Interviewer: How does a small protein hold a surface that mixes charged helices, exposed backbone and a proline-rich loop? Our target is an antibiotic biosynthesis monooxygenase from Rhodobacterales.

The target sequence: MFARITHYKMKEDSIAAATTLLEELKPQIMAMPGVVHFINAMDETGAGYVVSVVDSKETSDANNETVQAMWGQFAGFLEQPPTPEGFDVIADWHN

The starting binder, 86 residues long: GNVLGIKGDKTRVRSKSSGKVYDLSEFLKEASDDATAYLQLWKGSLVVNYNYDDGSTKQHEYELTDDDLAMFEDILDNVKDWEAIN

Computed backbone of the complex, before any changes:
């Protein structure tokens, strides 16, 4: 499994509008091939991150043009381009 | 926004429909055989995200001249028409 962690800074006055757009994109996000987990966490200032876990790095790479284009739809809500980082998953534990 | 992926150490693109060629080497300084570059316009700037075969990443942002912005708009308005070439 492969994880993409993307840090972002949302404009504080854009949080409500950005959350609405995220909800509209949910079907497209959940339909991406090989998605195992999707977690989006943000504080009250609009600083946050997305953790996306997919079944392989190859699948993550194949999805990346779509993922980066989705971030582009948030460009008016973000202070700067988001910063993605990639990691092999070494443990995935949940109840 | 549209996103163009360029795999490997290639820095030129050719239009499939017209044969027009753009040299993007100024914006693809870290092109390599172990990376894919993802190009996107972001509020009139160019953002280039490199994804490496080992999972590591790099990001560059370029302010564009009017001529370079017009070039990237031409490419990114129809990404499927463009192919990377040697």
């Amino acid at each position: 499994m492969f994880a993409r962690i993307t840090h972002y800074k949302m404009k504080e006055d854009s949080i409500a509008a950005a959350t609405t757009l995220l909800e509209e994109l949910k079907p497209q996000i959940m339909a991406m091939p090989g998605v195992v987990h999707f977690i989006n966490a943000m504080d009250e200032t609009g600083a946050g991150y997305v953790v996306s876990v997919v079944d392989s790095k190859e699948t993550s790479d194949a999805n990346n043009e779509t993922v980066q284009a989705m971030w582009g739809q948030f460009a008016g809500f973000l202070e700067q381009p988001p910063t993605p980082e990639g990691f092999d998953v070494i443990a995935d534990w949940h109840n | 926004g549209n996103v163009l992926g360029i795999k490997g150490d290639k820095t030129r693109v050719r239009s499939k429909s017209s044969g027009k060629v753009y040299d993007l080497s100024e914006f693809l300084k870290e092109a390599s055989d172990d990376a894919t570059a993802y190009l996107q316009l972001w509020k009139g700037s160019l953002v280039v995200n490199y994804n490496y075969d080992d999972g590591s990443t790099k990001q560059h942002e370029y302010e564009l001249t009017d001529d370079d912005l017009a070039m990237f708009e031409d490419i990114l308005d129809n990404v499927k028409d463009w192919e990377a070439i040697n």

Designer: It has to match polar and nonpolar patches without burying charges unfavorably. Every structure and binding outcome here is computed, not measured.

Interviewer: Each step edits the best design so far, initially that starting binder. Its Asn51 grazes the target's Arg4, Asp61 and Asn64, and its Glu61 rests on the target's Pro81. Would Asn51Asp + Glu61Gln strengthen the predicted grip?

Designer: No, the modelled grip weakens. Gln61 still meets Pro81. Asp51 forms a salt bridge with Arg4 and a hydrogen bond to Asn64, but may be repelled by the target's Asp61.

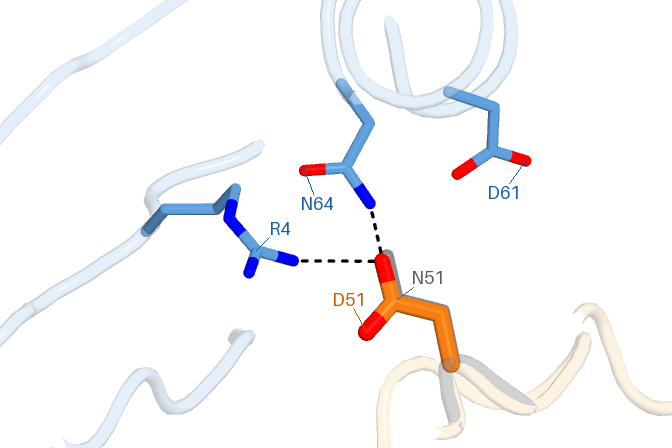
Asn51Asp beside the target's Arg4, Asp61 and Asn64, with the old side chain gray, the new one orange and target residues blue. Here and below, any dashes link polar atoms that lie close in one sampled model; the description keeps to bonds found in a majority of the models.

Interviewer: The binder's strand residue Gly55 hardly reaches the target's Phe2, Lys57 and Gly86. With Gly55Trp, would predicted binding suffer?

Designer: Yes, it is expected to suffer. The tryptophan lies against Phe2, Lys57, Phe87 and Asp88, so added contact alone doesn't explain the result.

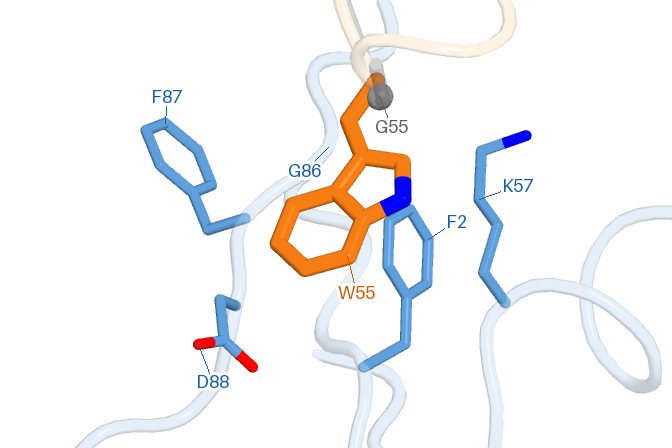
Gly55Trp with the target's Phe2, Lys57, Gly86, Phe87 and Asp88.

Interviewer: On the same strand, Thr57 hydrogen-bonds to the backbone of the target's Pro84. Is computed binding lost with Thr57Leu?

Designer: Yes, it declines steeply. Leucine touches Pro84 and Glu85 but has no hydroxyl, and that packing probably cannot replace the hydrogen bond.

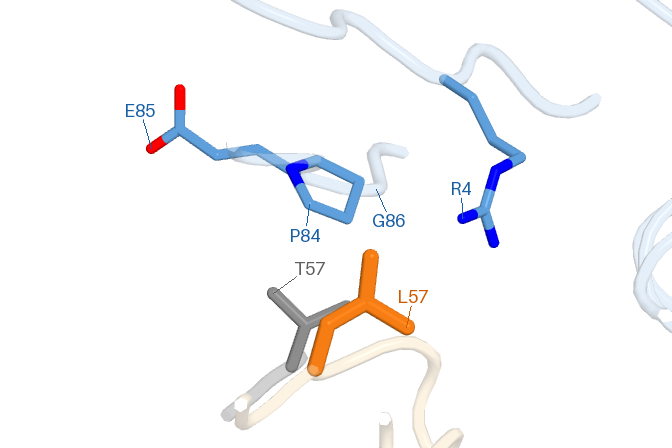
Thr57Leu with the target's Arg4, Pro84, Glu85 and Gly86.

Interviewer: The binder's Tyr38 lies against the target's Asn64 and Glu65. Its loop residue Lys43, near the target's Lys11, touches Ala75 and hydrogen-bonds to the backbone of Ala75 and Leu78. How would Tyr38Thr + Lys43Arg change engagement?

Designer: It greatly weakens predicted engagement. Thr38 scarcely reaches the helix. Arg43 keeps the hydrogen bonds and the like-charged neighbor but loses the packing on Ala75. I suspect the missing ring, though either edit could be responsible.

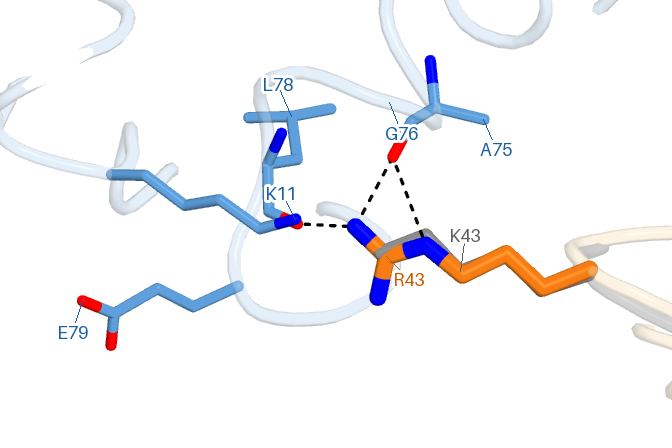
Lys43Arg with the target's Lys11, Ala75, Gly76, Leu78 and Glu79.

Interviewer: The binder's Trp42 nestles among the target's Trp71, Gly72, Ala75, Leu78, Gln80, Pro81 and Pro82, while its Glu61 meets Pro81. Does Trp42Leu + Glu61Thr make a better or worse predicted binder?

Designer: A far worse one, with no reliable modelled placement. Leucine may be too small for this largely nonpolar patch, but the edits aren't separated.

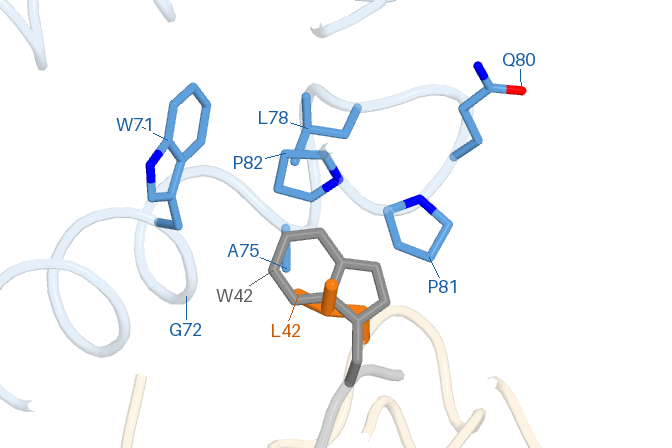
Trp42Leu with the target's Trp71, Gly72, Ala75, Leu78, Gln80, Pro81 and Pro82.

Interviewer: Besides Tyr38 on the target's Asn64 and Glu65, the binder has Asp54 in a loop, brushing the target's Lys57. Which way, if any, would Tyr38Phe + Asp54Met move binding?

Designer: Sharply downward in the prediction, leaving the arrangement uncertain. Losing either the hydroxyl or a negative charge near Lys57 could matter.

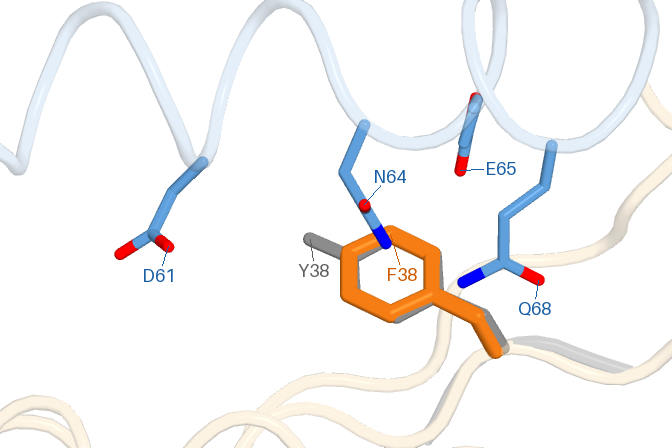
Tyr38Phe with the target's Asp61, Asn64, Glu65 and Gln68.

Interviewer: The backbone of the binder's Tyr52 hydrogen-bonds to the target's Lys57. Would Tyr52Leu tighten the modelled grip?

Designer: No, predicted binding stays roughly where it was. Leucine makes the same backbone bond, so the ring seems dispensable. We keep the starting design.

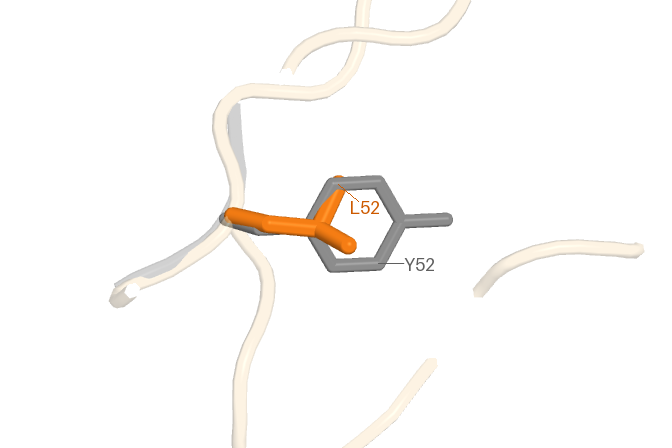
Tyr52Leu, with no target residue near enough to draw.

Interviewer: The binder's Gly5 makes a backbone hydrogen bond to the target's Glu65, and its Asn51 skims the target's Arg4, Asp61 and Asn64. If Gly5Ala + Asn51Asp were made, would binding suffer?

Designer: Yes, it is predicted to. Ala5 trades the hydrogen bond for packing on Glu65, and the binder's Val3 loses touch with that glutamate. Asp51 again sits between opposite charges. Either edit might carry the cost.

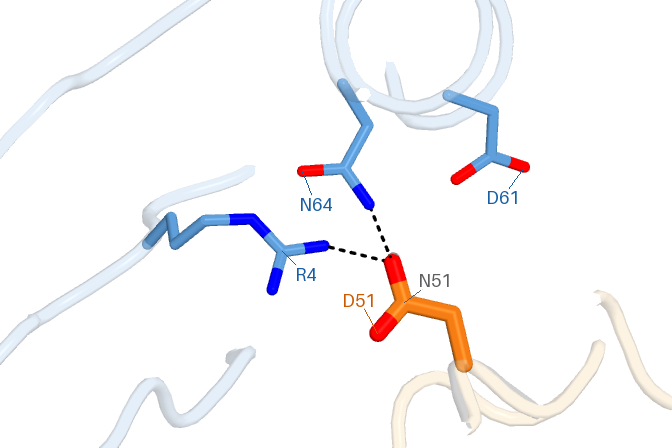
Asn51Asp with the target's Arg4, Asp61 and Asn64.

Interviewer: The binder's strand residue Gln59 hydrogen-bonds to the backbone of the target's Pro82. Is binding lost with Gln59Asn?

Designer: Yes, computed binding falls heavily, and no dependable complex emerges. Asparagine offers the same amide one carbon shorter, so reach probably matters.

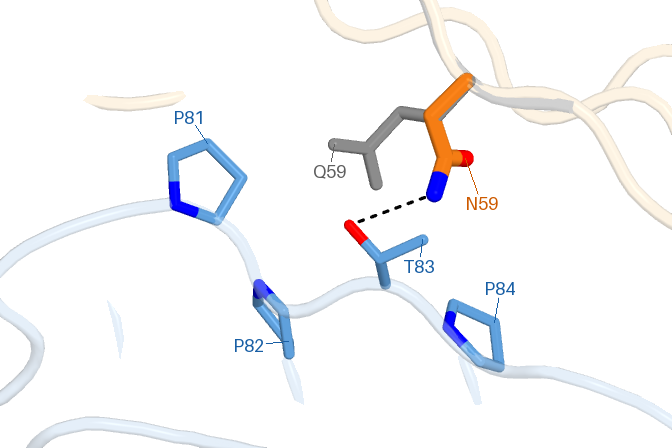
Gln59Asn with the target's Pro81, Pro82, Thr83 and Pro84.

Interviewer: In the binder's loops, Val3 leans on the target's Glu65, Gln68 and Ala69, and Asp53 just grazes its Lys57. How would Val3Ala + Asp53Ala change engagement?

Designer: Predicted engagement is much weaker, and the docking is uncertain. Less nonpolar surface against the helix could explain it, as could the lost charge.

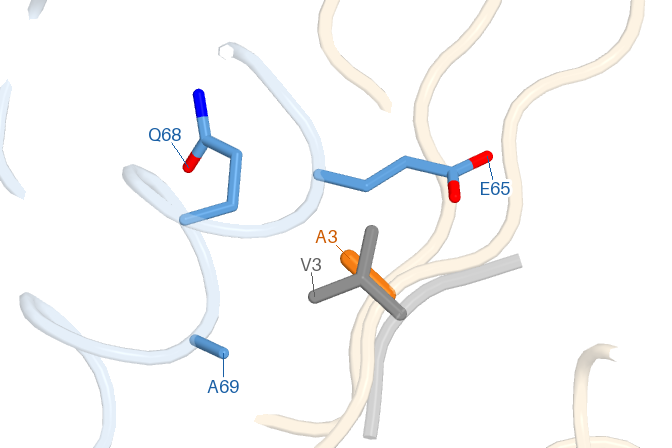
Val3Ala with the target's Glu65, Gln68 and Ala69.

Interviewer: Back to Trp42, between the target's Trp71 helix and Pro81 loop. Does Trp42Ile alone make a better or worse binder?

Designer: A far worse predicted binder, without a trustworthy placement. Hydrophobicity is apparently not enough, and the patch seems to need the broad, flat indole ring.

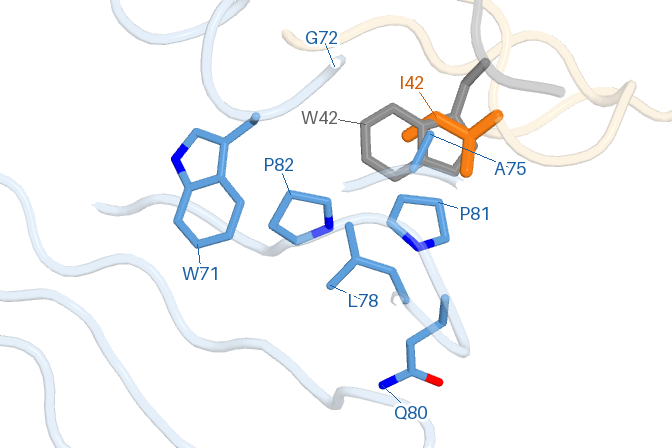
Trp42Ile with the target's Trp71, Gly72, Ala75, Leu78, Gln80, Pro81 and Pro82.

Interviewer: And Asn51, lightly touching the target's Arg4, Asp61 and Asn64: where would Asn51Asp by itself move binding?

Designer: Downward, in the model. The Arg4 salt bridge and Asn64 hydrogen bond return, and the binder's Gly55 gains a backbone bond to the target's Gly86. Repulsion from Asp61 and the cost of stripping water from a charge may outweigh them. This edit could account for both earlier losses involving it.

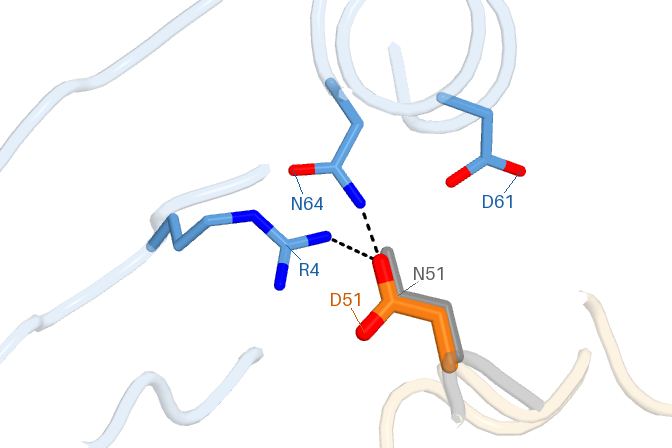
Asn51Asp alone, with the target's Arg4, Asp61 and Asn64.

Interviewer: The binder's Glu61 sits on a strand, against the target's Pro81. Would Glu61Val strengthen the grip?

Designer: Yes, it strengthens predicted binding and joins the best design so far. Valine hardly touches Pro81, while the binder's Thr57 now packs against the target's Pro84 and Glu85. Valine suits strands and removes a charge beside a proline, which may help, but the contacts don't settle the cause.

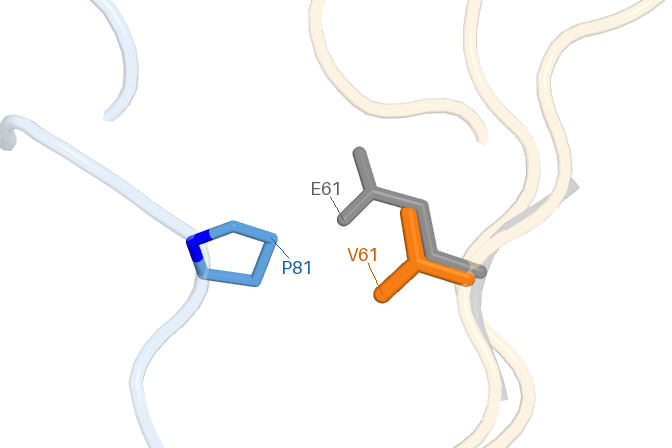
Glu61Val with the target's Pro81.

Interviewer: We carry Val61 forward. The binder's Leu4 brushes the target's Glu65, and Trp42 covers the patch around Trp71 and Pro81. With Leu4Ile + Trp42Tyr, would binding suffer?

Designer: Yes, severely in the prediction, with no convincing bound structure. A smaller, more polar ring may fit poorly, consistent with the other Trp42 replacements, though Ile4 could contribute.

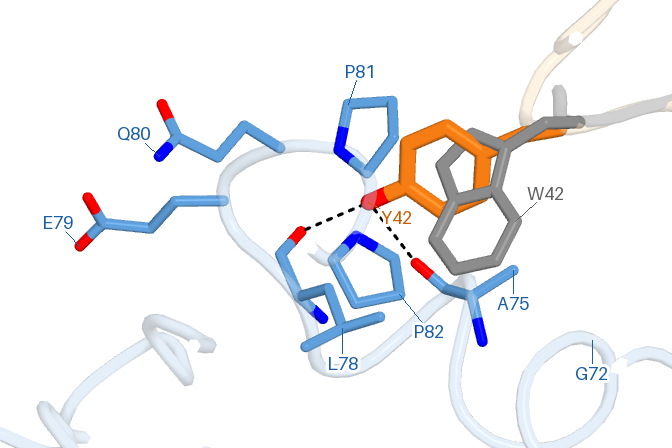
Trp42Tyr with the target's Gly72, Ala75, Leu78, Glu79, Gln80, Pro81 and Pro82.

Interviewer: The binder's Asn49 hydrogen-bonds to the target's Gln68 and packs against it and Pro84, while Gln59 bonds to Pro82's backbone. Is binding lost with Asn49Glu + Gln59Met?

Designer: Yes, predicted binding drops steeply, and the model cannot place the binder reliably. Methionine cannot donate Gln59's hydrogen bond, and glutamate may bury a charge. Their effects can't be separated.

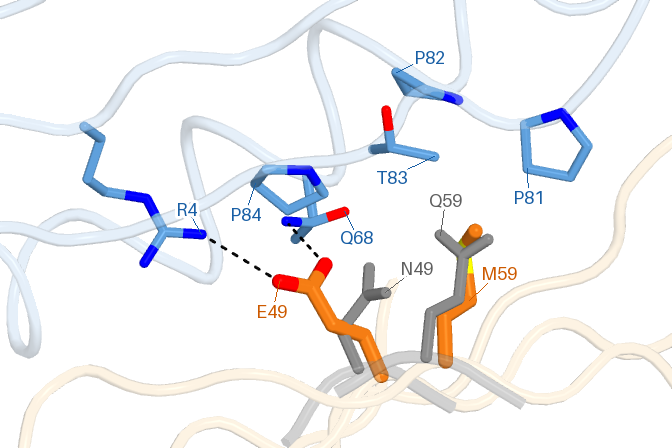
Asn49Glu + Gln59Met with the target's Arg4, Gln68, Pro81, Pro82, Thr83 and Pro84.

Interviewer: The binder's Asn51 still only skims the target's Arg4, Asp61 and Asn64, as Gly55 does its Phe2, Lys57 and Gly86. How would Asn51Trp + Gly55Met change engagement?

Designer: It strengthens modelled engagement, so both edits enter the best design so far. Trp51 spreads over the target's Phe2, Arg4, Asn64, Pro84, Glu85 and Gly86. Met55 meets its Phe2, Lys57, Phe87 and Asp88, and the binder's Tyr38 gains a hydrogen bond to Asn64. The pair probably fills underused space without adding charge.

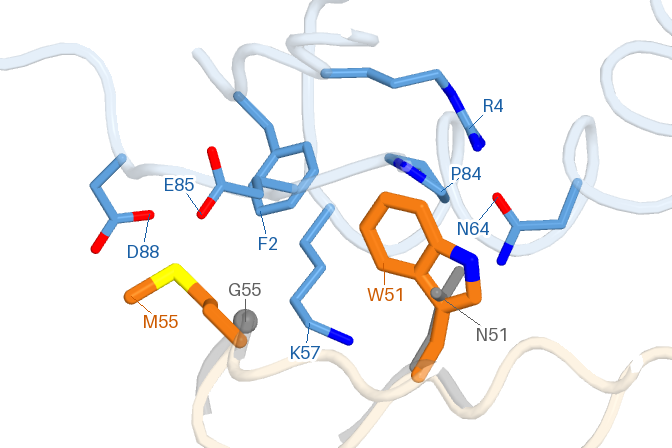
Asn51Trp + Gly55Met with the target's Phe2, Arg4, Lys57, Asn64, Pro84, Glu85 and Asp88.

Interviewer: Tyr38 now hydrogen-bonds to the target's Asn64 and Gln68 while lying on Asn64 and Glu65. Asn49 still meets Gln68 and Pro84. Is the binder better or worse with Tyr38Ala + Asn49Ser?

Designer: Far worse as computed, and its position is uncertain. Both side chains shrink, so either could leave a gap along the helix.

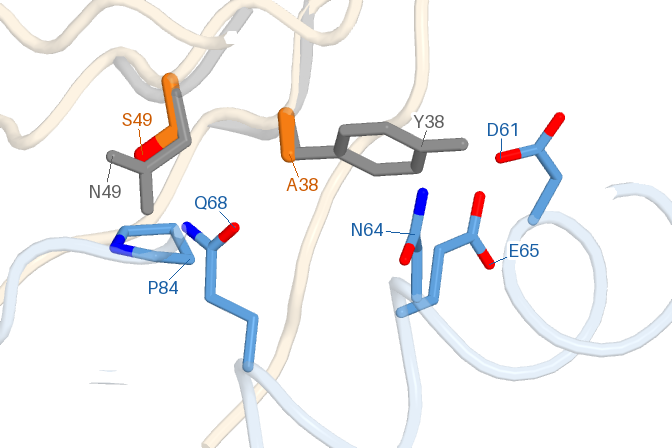
Tyr38Ala + Asn49Ser laid onto the earlier design's pose, with the target's Asp61, Asn64, Glu65, Gln68 and Pro84.

Interviewer: The binder's Gly5 bonds to the target's Glu65, and Met55 covers its Phe2, Lys57, Phe87 and Asp88. Which way would Gly5Ala + Met55Gly move binding?

Designer: Predicted binding stays about level, and neither edit is kept. Ala5 swaps the hydrogen bond for packing, and Gly55 gives up most of methionine's contact. That suggests Trp51 supplied most of the earlier gain, unless Ala5 is compensating.

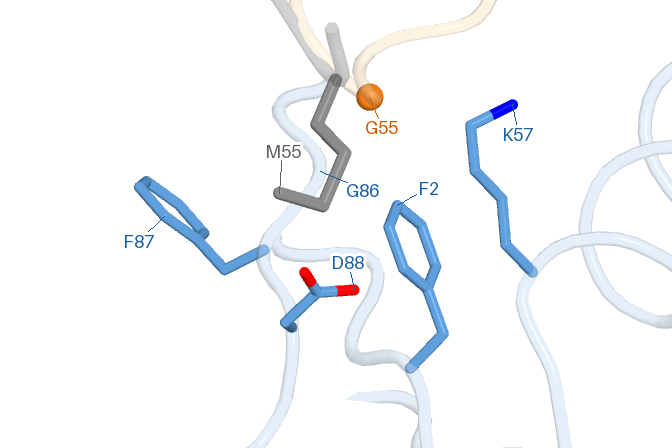
Met55Gly with the target's Phe2, Lys57, Gly86, Phe87 and Asp88.

Interviewer: The binder's Val3 rests on the target's Glu65, Gln68 and Ala69, and Tyr38 engages Asn64, Glu65 and Gln68. Would Val3Met + Tyr38Met strengthen the grip?

Designer: No, the predicted grip is far weaker, with no credible docking. Flexible methionines may replace a compact branch and a rigid ring poorly, though neither edit is isolated.

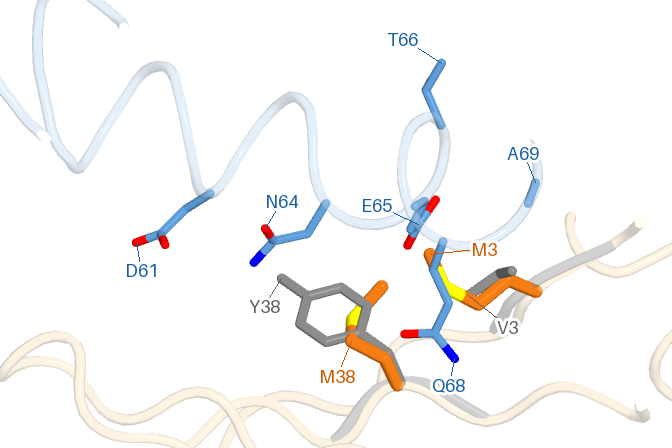
Val3Met + Tyr38Met laid onto the earlier design's pose, with the target's Asp61, Asn64, Glu65, Thr66, Gln68 and Ala69.

Interviewer: Which design comes out best overall?

Designer: The one carrying Asn51Trp + Gly55Met + Glu61Val. It is predicted to bind far better than the start, with a confidently modelled interface.

Its sequence: GNVLGIKGDKTRVRSKSSGKVYDLSEFLKEASDDATAYLQLWKGSLVVNYWYDDMSTKQHVYELTDDDLAMFEDILDNVKDWEAIN

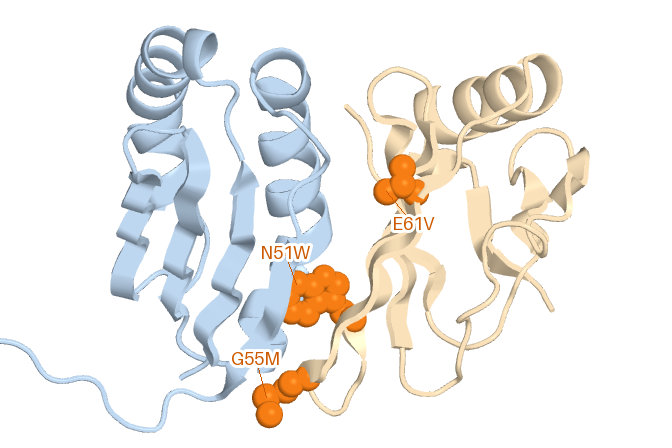
The whole final complex, target pale blue and binder pale orange, with side chains that differ from the start as orange spheres.

Interviewer: What does this target want from a binder?

Designer: The predictions favor tryptophan at binder position 42, between the target's helix and proline-rich loop, and another at 51, over its Phe2 and Arg4. They favor Thr57 and Gln59, polar side chains that reach the backbone of the target's Pro84 and Pro82, and uncharged valine at 61.

Along the target's Asn64 to Ala69 helix, they support keeping the binder's compact Val3, aromatic Tyr38 and amide-bearing Asn49, although these changed only in pairs. The binder's Gln40 also bonds to Gln68 there, but is untested. Position 52 tolerates leucine, and methionine at 55 appears optional.

They disfavor shrinking Trp42, shortening Gln59, leucine at 57, tryptophan at 55, and aspartate at 51, whose salt bridge comes with a like-charged neighbor.